Q: A tryptophan stands out on one helix of the target, a DinB family protein from a Chloroflexota bacterium, with a histidine cluster close by. The binder is a helical miniprotein of 63 residues.

Target: MTPEIETYSKYIRKQIADVHAALKGLSEEQLNQRPDVPGANSGYVIATHVLGNARAWVLGIVCGQPLRRDRPGEFAAAGTYEELGKAACALSGEIDAALAVLDRSTLNDRFMPPQELWGEGEAQEITRREGLAHVLEHASMHLWQIQLTLDLISQG

Starting binder: MKISELKELLEEAKKKNFGPEFIKAVKVFLKVVEKNPDDEELIERMLKRLKRALKIIEEIRSS

Structure prediction before any mutation:
């Protein structure tokens, strides 16, 4: 694993852990509570979505593994802090293993991602490096979204 | 006044192509502010967190 790929693996896995840790101490009711605003999601939903995005983009899009994504199911999810922890830990292991064998010479190759793994909108031609950066950007955006969601539920 | 600042941040995010998921999140938080217009502490915390998120995403893009 090259230093660049190791850096992506380290920080993606750290973001996954940070998303889970941000929900520590919530009751199960709070964890699955949607703020009373149309379109708002619970902390559980947001975390589930972060894991789904990282799995789809790192394993599926960047590393080319055959997988399916139930993106609508991510936004309907509910469960426990411990279930999220097990999912986060398992995904972190899968990401580390997949990136350990990623060929650095392919990082700048341009390709069209599978539409079913792409988020919203039409899939666009990207490089693998751009795919890894997307996961970091996506996880960082949702981490502060979780923090704002907790502010709404707890008043602070 | 704080609502106008949030709207300005939304337009900045669109101009910089921050993506539809980020735009949606900002719109949800605008609705929160509209429901709680007198809760100045909530609005200030939301604004602070949103500005921090924009800065972090810009730093990721420039690295």
């Amino acid at each position: 694993m090259t230093p660049e790929i190791e850096t992506y693996s380290k920080y993606i896995r750290k973001q996954i852990a940070d998303v889970h840790a941000a929900l520590k101490g919530l009751s199960e009711e709070q964890l699955n509570q949607r703020p009373d605003v149309p379109g708002a999601n619970s902390g559980y939903v947001i975390a589930t979505h972060v894991l789904g995005n990282a799995r789809a983009w790192v394993l599926g899009i960047v590393c080319g593994q055959p997988l399916r994504r139930d993106r609508p199911g991510e936004f309907a999810a509910a469960g426990t802090y411990e279930e999220l922890g097990k999912a986060a830990c398992a995904l972190s292991g899968e990401i580390d293993a997949a990136l350990a064998v990623l060929d650095r010479s392919t990082l700048n190759d341009r390709f069209m991602p599978p539409q079913e793994l792409w988020g919203e909108g039409e899939a666009q031609e990207i490089t693998r490096r751009e795919g890894l950066a997307h996961v970091l950007e996506h996880a960082s955006m949702h981490l502060w979204q979780i923090q704002l969601t907790l502010d709404l539920i707890s008043q602070g | 006044m704080k609502i106008s600042e949030l709207k300005e941040l939304l337009e900045e995010a669109k101009k910089k192509n921050f993506g539809p998921e980020f735009i949606k999140a900002v719109k949800v938080f605008l609705k929160v502010v509209e429901k709680n217009p007198d809760d100045e502490e909530l609005i200030e915390r939301m604004l602070k967190r949103l500005k921090r998120a924009l800065k972090i995403i810009e730093e990721i893009r420039s690295s």

What kind of evidence is there?

A: All structures and outcomes here are model predictions, and none is an experimental measurement. Each candidate is compared with the baseline, the best design up to that point.

Q: The first candidate pairs E11K, away from the interface on binder helix 1, with A25V on helix 2, where alanine touches the target's Gln145. How does it rank?

A: It is predicted to bind more strongly and becomes the baseline. Val25 reaches the target's Trp144 as well as Gln145, though binder Arg49 loses its hydrogen bond to target Gln147. Lys11 makes no lasting contact, so valine's extra bulk is the likelier cause, but the substitutions are not separated.

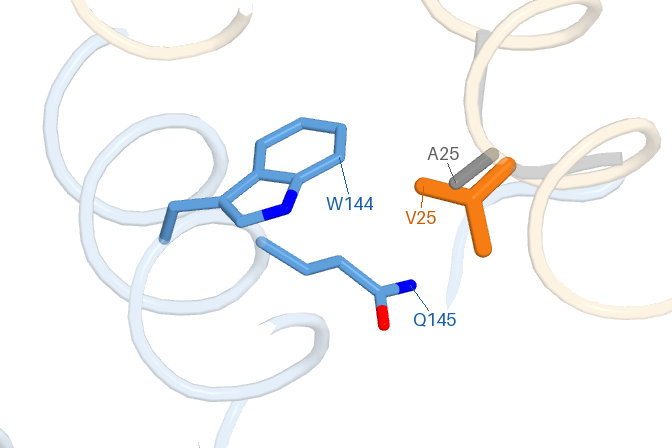
A25V beside the target's Trp144 and Gln145, with the old side chain gray, the new one orange and target residues blue. The close-ups each come from a single predicted structure, whose polar contacts are dashed; the text counts only contacts that most of the models share.

Q: Binder Phe22 lies against the target's Met141 and Trp144, and Ala53, on helix 3, also meets that tryptophan. Do F22D and A53N together loosen the hold?

A: Yes, the predicted hold is reduced, and the binder has no reliable placement. Polar groups probably suit this greasy patch poorly, though either substitution could be responsible.

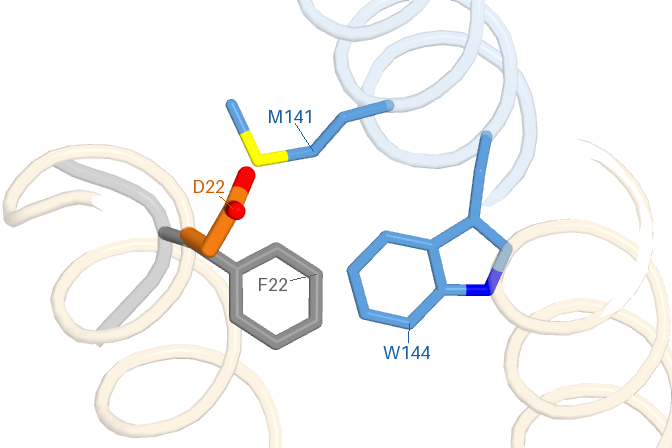
F22D with the target's Met141 and Trp144.

Q: Binder Ile60, late in helix 3, rests on the target's Ala133, Leu136 and Glu137. What is the verdict on I60K?

A: A predicted hindrance, with the docking left uncertain. Lysine might seem a partner for the glutamate, but the position apparently needs nonpolar packing more.

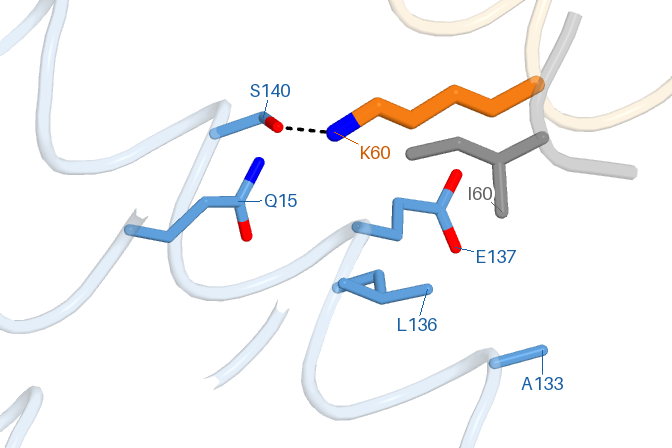
I60K near the target's Ala133, Leu136 and Glu137.

Q: On binder helix 2, Val32 contacts the target's Val37 and Leu152. Does V32L help or hurt?

A: It hurts in the prediction, and no convincing pose emerges. Both side chains are hydrophobic, so leucine's longer shape may simply fit badly.

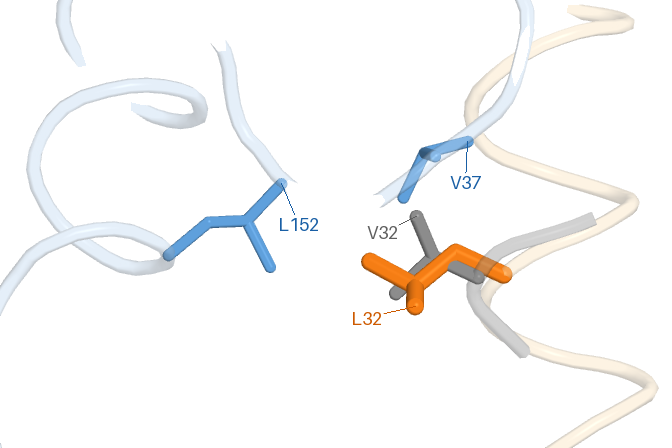
V32L with the target's Val37 and Leu152.

Q: Binder Glu21 hydrogen-bonds to the target's His49, His138 and His142 and forms a salt bridge with its Arg71. Val25 touches the target's Trp144 and Gln145. Would E21W with V25N improve on the baseline?

A: No, it is a predicted setback, with no dependable binding position. Tryptophan cannot replace a carboxylate in that polar network, and asparagine puts an amide at a hydrophobic contact. Either could explain the loss.

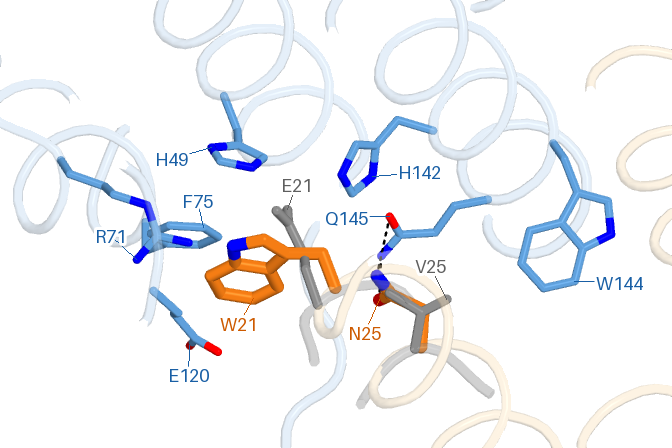
E21W and V25N among the target's His49, Arg71, His142, Trp144 and Gln145.

Q: Binder Val26 only grazes the target's Trp144. Is the V26K candidate a stronger binder?

A: No, it is predicted to be weaker, and its placement is doubtful. So slight a contact hardly explains that. A charge here might disturb the packing of the binder's own helices.

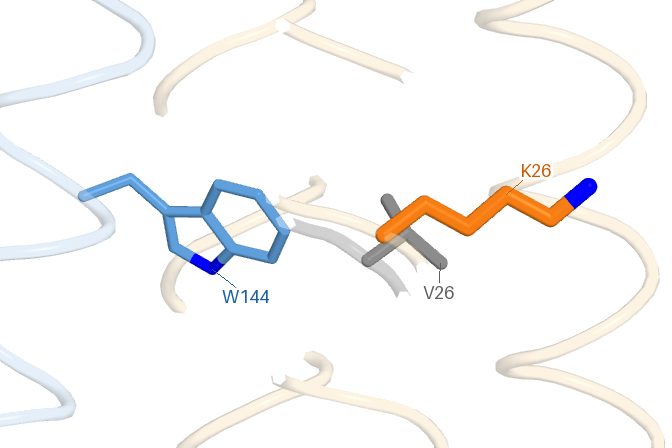
V26K beside the target's Trp144.

Q: Met46, on binder helix 3, leans on the target's Leu148. Which binds more strongly, M46N or the baseline?

A: M46N, by a large predicted margin, so it is carried forward. Asn46 keeps the Leu148 contact and hydrogen-bonds to the target's Asp151, while its backbone bonds to Trp144. Other contacts shift, with binder Leu42 reaching target Asp151 and binder Phe29 leaving target Gln145 and Leu152. A shorter, polar side chain probably suits this border between hydrophobic and charged surface.

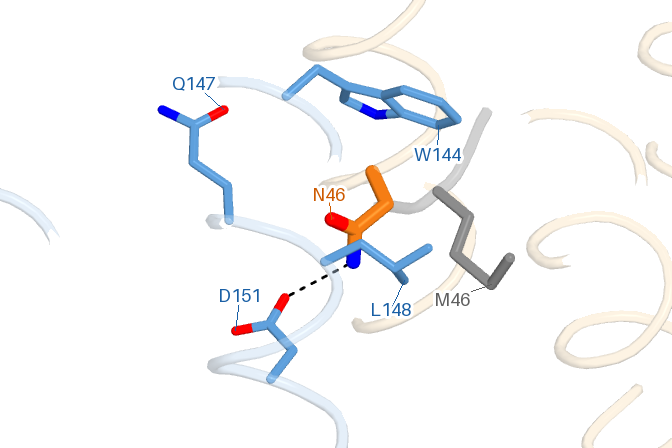
M46N with the target's Trp144, Leu148 and Asp151.

Q: Binder Lys35 hydrogen-bonds to the backbone of the target's Asp36, and Ala53 now just brushes the target's Ser140 and Trp144. Do K35Q and A53V weaken the grip?

A: No, the modelled grip becomes firmer, and both enter the baseline. Gln35 gives up the hydrogen bond and only skims that loop, while Val53 settles against the target's Met141 and Trp144. Better filling of this patch is a plausible cause, though neither substitution is tested alone.

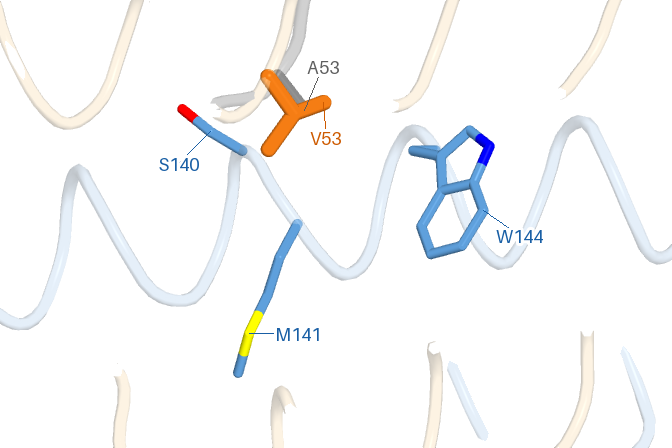
A53V with the target's Ser140, Met141 and Trp144.

Q: Lys15, on binder helix 1, has no persistent contact with the target. Is K15E a help or a hindrance?

A: Neither, by prediction, so lysine stays. Glutamate makes no steady contact either, which is probably why reversing the charge matters little.

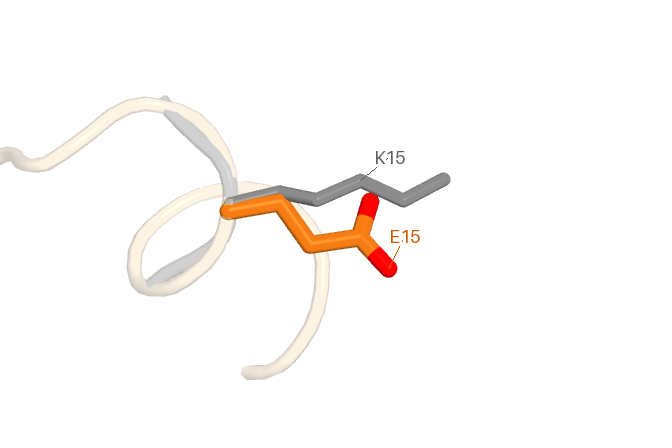
K15E, with no target residue near enough to draw.

Q: Binder Gln35 skims the target's loop at Asp36, while Arg49 and Arg61 form salt bridges with the target's Asp151 and Glu137, respectively. Does combining Q35D, R49Q and R61E help or hurt?

A: It is predicted to hurt. Asp35 loses touch with the target, Gln49 retains only a Trp144 contact, and Glu61 puts negative charge beside Glu137. Binder Glu21 also loses its bond to target His142. Removing both salt bridges from an acidic surface is a likely cause, but the blame cannot be divided.

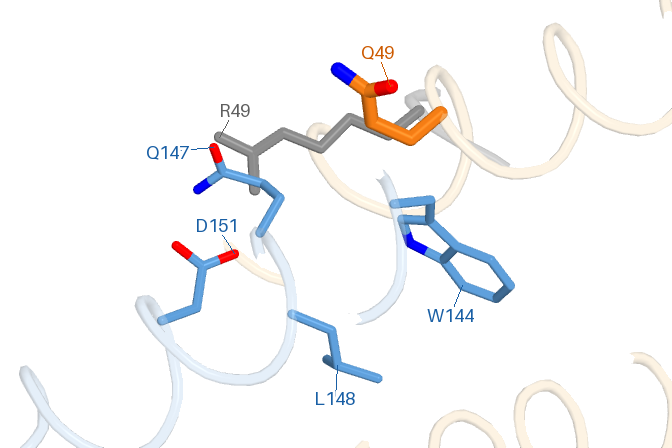
R49Q with the target's Trp144, Gln147 and Asp151.

Q: Binder Pro20, at the start of helix 2, touches the target's Glu120, and Ile60 still meets its Ala133, Leu136 and Glu137. Would P20L with I60V be an improvement?

A: No, it is a lateral move in predicted binding, and the baseline stands. Both new residues keep the same partners. Unlike lysine, valine seems to preserve the nonpolar packing at position 60.

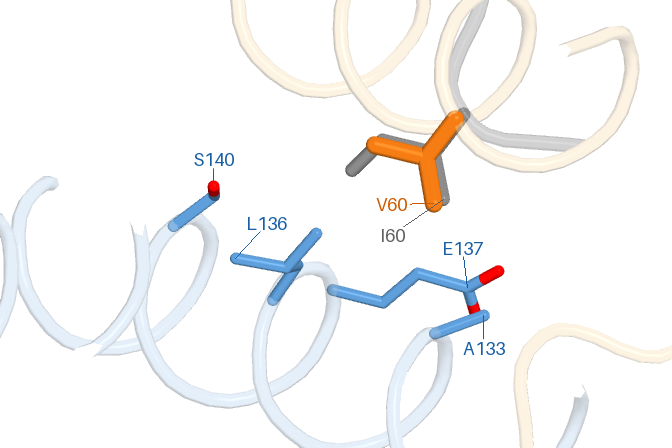
I60V with the target's Ala133, Leu136 and Glu137.

Q: Binder Val28 sits against the target's Gly39 and Ala40, Leu50 against its Trp144, and Ile57 against its Glu137. Is a candidate with V28I, L50A and I57Y stronger?

A: Yes, it is predicted to be stronger, and all three are kept. Ile28 contacts Gly39 but not Ala40, and Ala50 still touches Trp144. Tyr57 lies along the target's Glu137 and Met141 and hydrogen-bonds to the Glu137 backbone. Tyrosine's combination of ring and hydroxyl may contribute, but its share is not isolated.

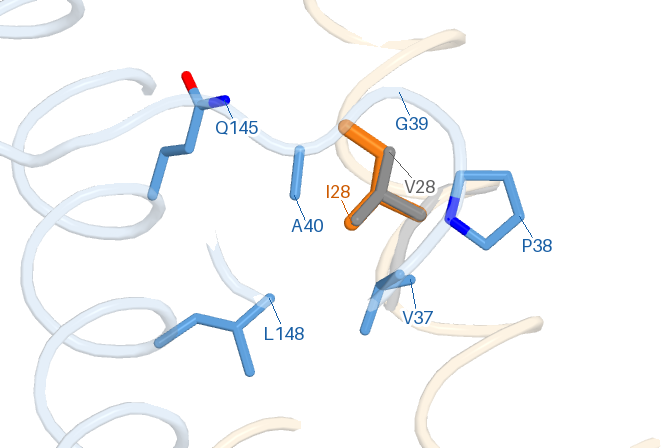
V28I beside the target's loop from Val37 to Ala40.

Q: Binder Val25 now contacts the target's Met141, Trp144 and Gln145, Ile28 its Gly39, and Ile60 the patch around its Leu136. How does V25A with I28A and I60V rank?

A: The baseline is predicted to bind more strongly. Ala25 loses Trp144, Ala28 makes only faint contact with the target's Val37, and Val60 keeps its partners. Since I60V was tolerated earlier, the lost bulk on helix 2 is the likelier explanation.

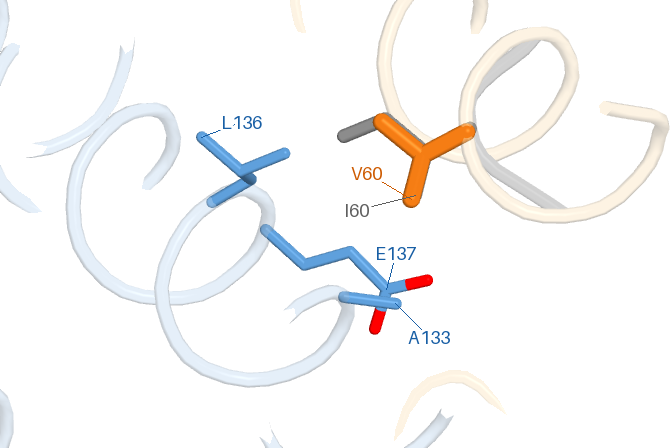
I60V in this candidate, with the target's Ala133, Leu136 and Glu137.

Q: Returning to binder Pro20, against the target's Glu120, does P20E reduce the hold?

A: No, the predicted hold is about the same, and proline stays. Glu20 brings a like charge close to Glu120, but water may screen the repulsion at this edge of the site.

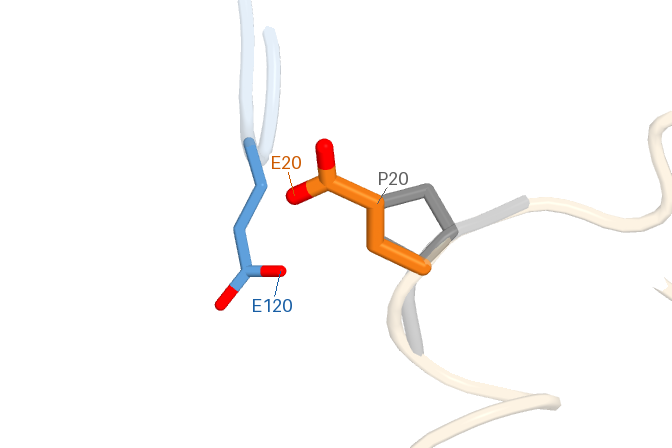
P20E next to the target's Glu120.

Q: Binder Lys31 touches the target's Val37 and Pro38 and hydrogen-bonds to the proline's backbone. Leu42, on helix 3, meets the target's Asp151. What is the verdict on K31H with L42M?

A: Neither help nor hindrance is predicted, so the baseline is unchanged. His31 keeps the packing without the hydrogen bond, and Met42 still meets Asp151. That bond appears dispensable, unless the substitutions offset each other.

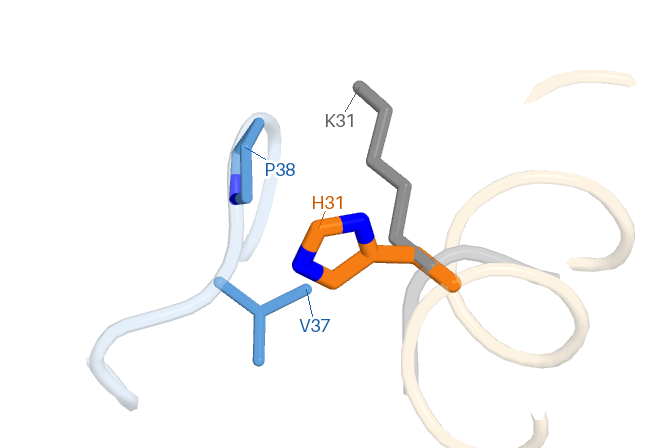
K31H with the target's Val37 and Pro38.

Q: Asp39, in the loop between binder helices 2 and 3, hydrogen-bonds to the target's Gln155. Does D39N help or hurt?

A: Neither, according to the prediction, and aspartate stays. Asparagine also bonds to Gln155, suggesting that this contact needs no charge.

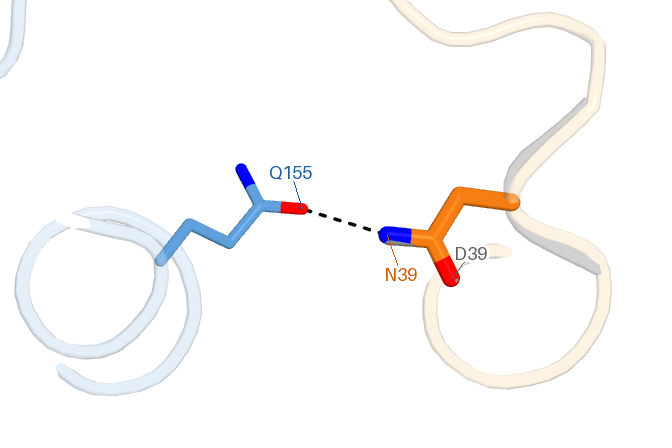
D39N with the target's Gln155.

Q: Which design is best overall?

A: The one carrying E11K, A25V, V28I, K35Q, M46N, L50A, A53V and I57Y. It is predicted to bind far better than the starting design, with a confidently modelled interface.

Final binder: MKISELKELLKEAKKKNFGPEFIKVVKIFLKVVEQNPDDEELIERNLKRAKRVLKIYEEIRSS

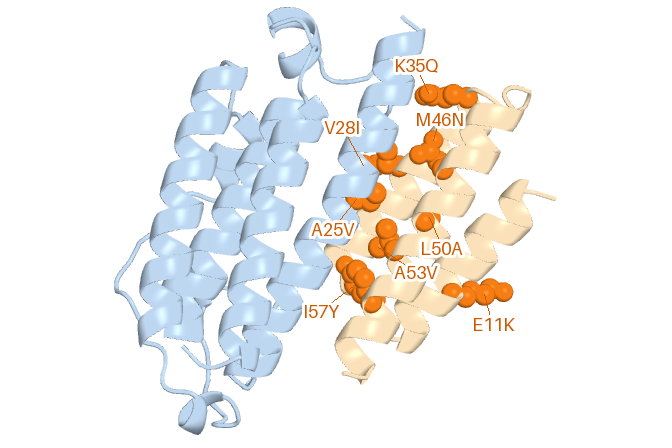
The final complex, with the target pale blue, the binder pale orange and side chains that differ from the start as orange spheres.

Q: What does this target want from a binder?

A: The predictions favor hydrophobic cover from helices 2 and 3 around the target's Met141, Trp144 and Leu148, supplied by binder Phe22, Val25, Val26, Phe29, Ala50 and Val53. They also favor valine over leucine at binder position 32, and a branched, nonpolar side chain at 60.

Around that core, the favored design matches polar partners. Binder Glu21 faces the target's histidines and Arg71, Tyr57 bonds to its backbone, and Arg45, Arg49 and Arg61 pair with its acidic residues. The clearest single gain comes from asparagine at binder position 46, bonding to the target's Trp144 and Asp151.

Lysine at binder positions 26 or 60 is best avoided. Judging from combined substitutions, so are polar groups at 22, 25 and 53, shrinking 25 and 28, and giving up Glu21 or the salt bridges at 49 and 61. Binder positions 15, 20, 31, 39 and 42 appear to tolerate the substitutions tried.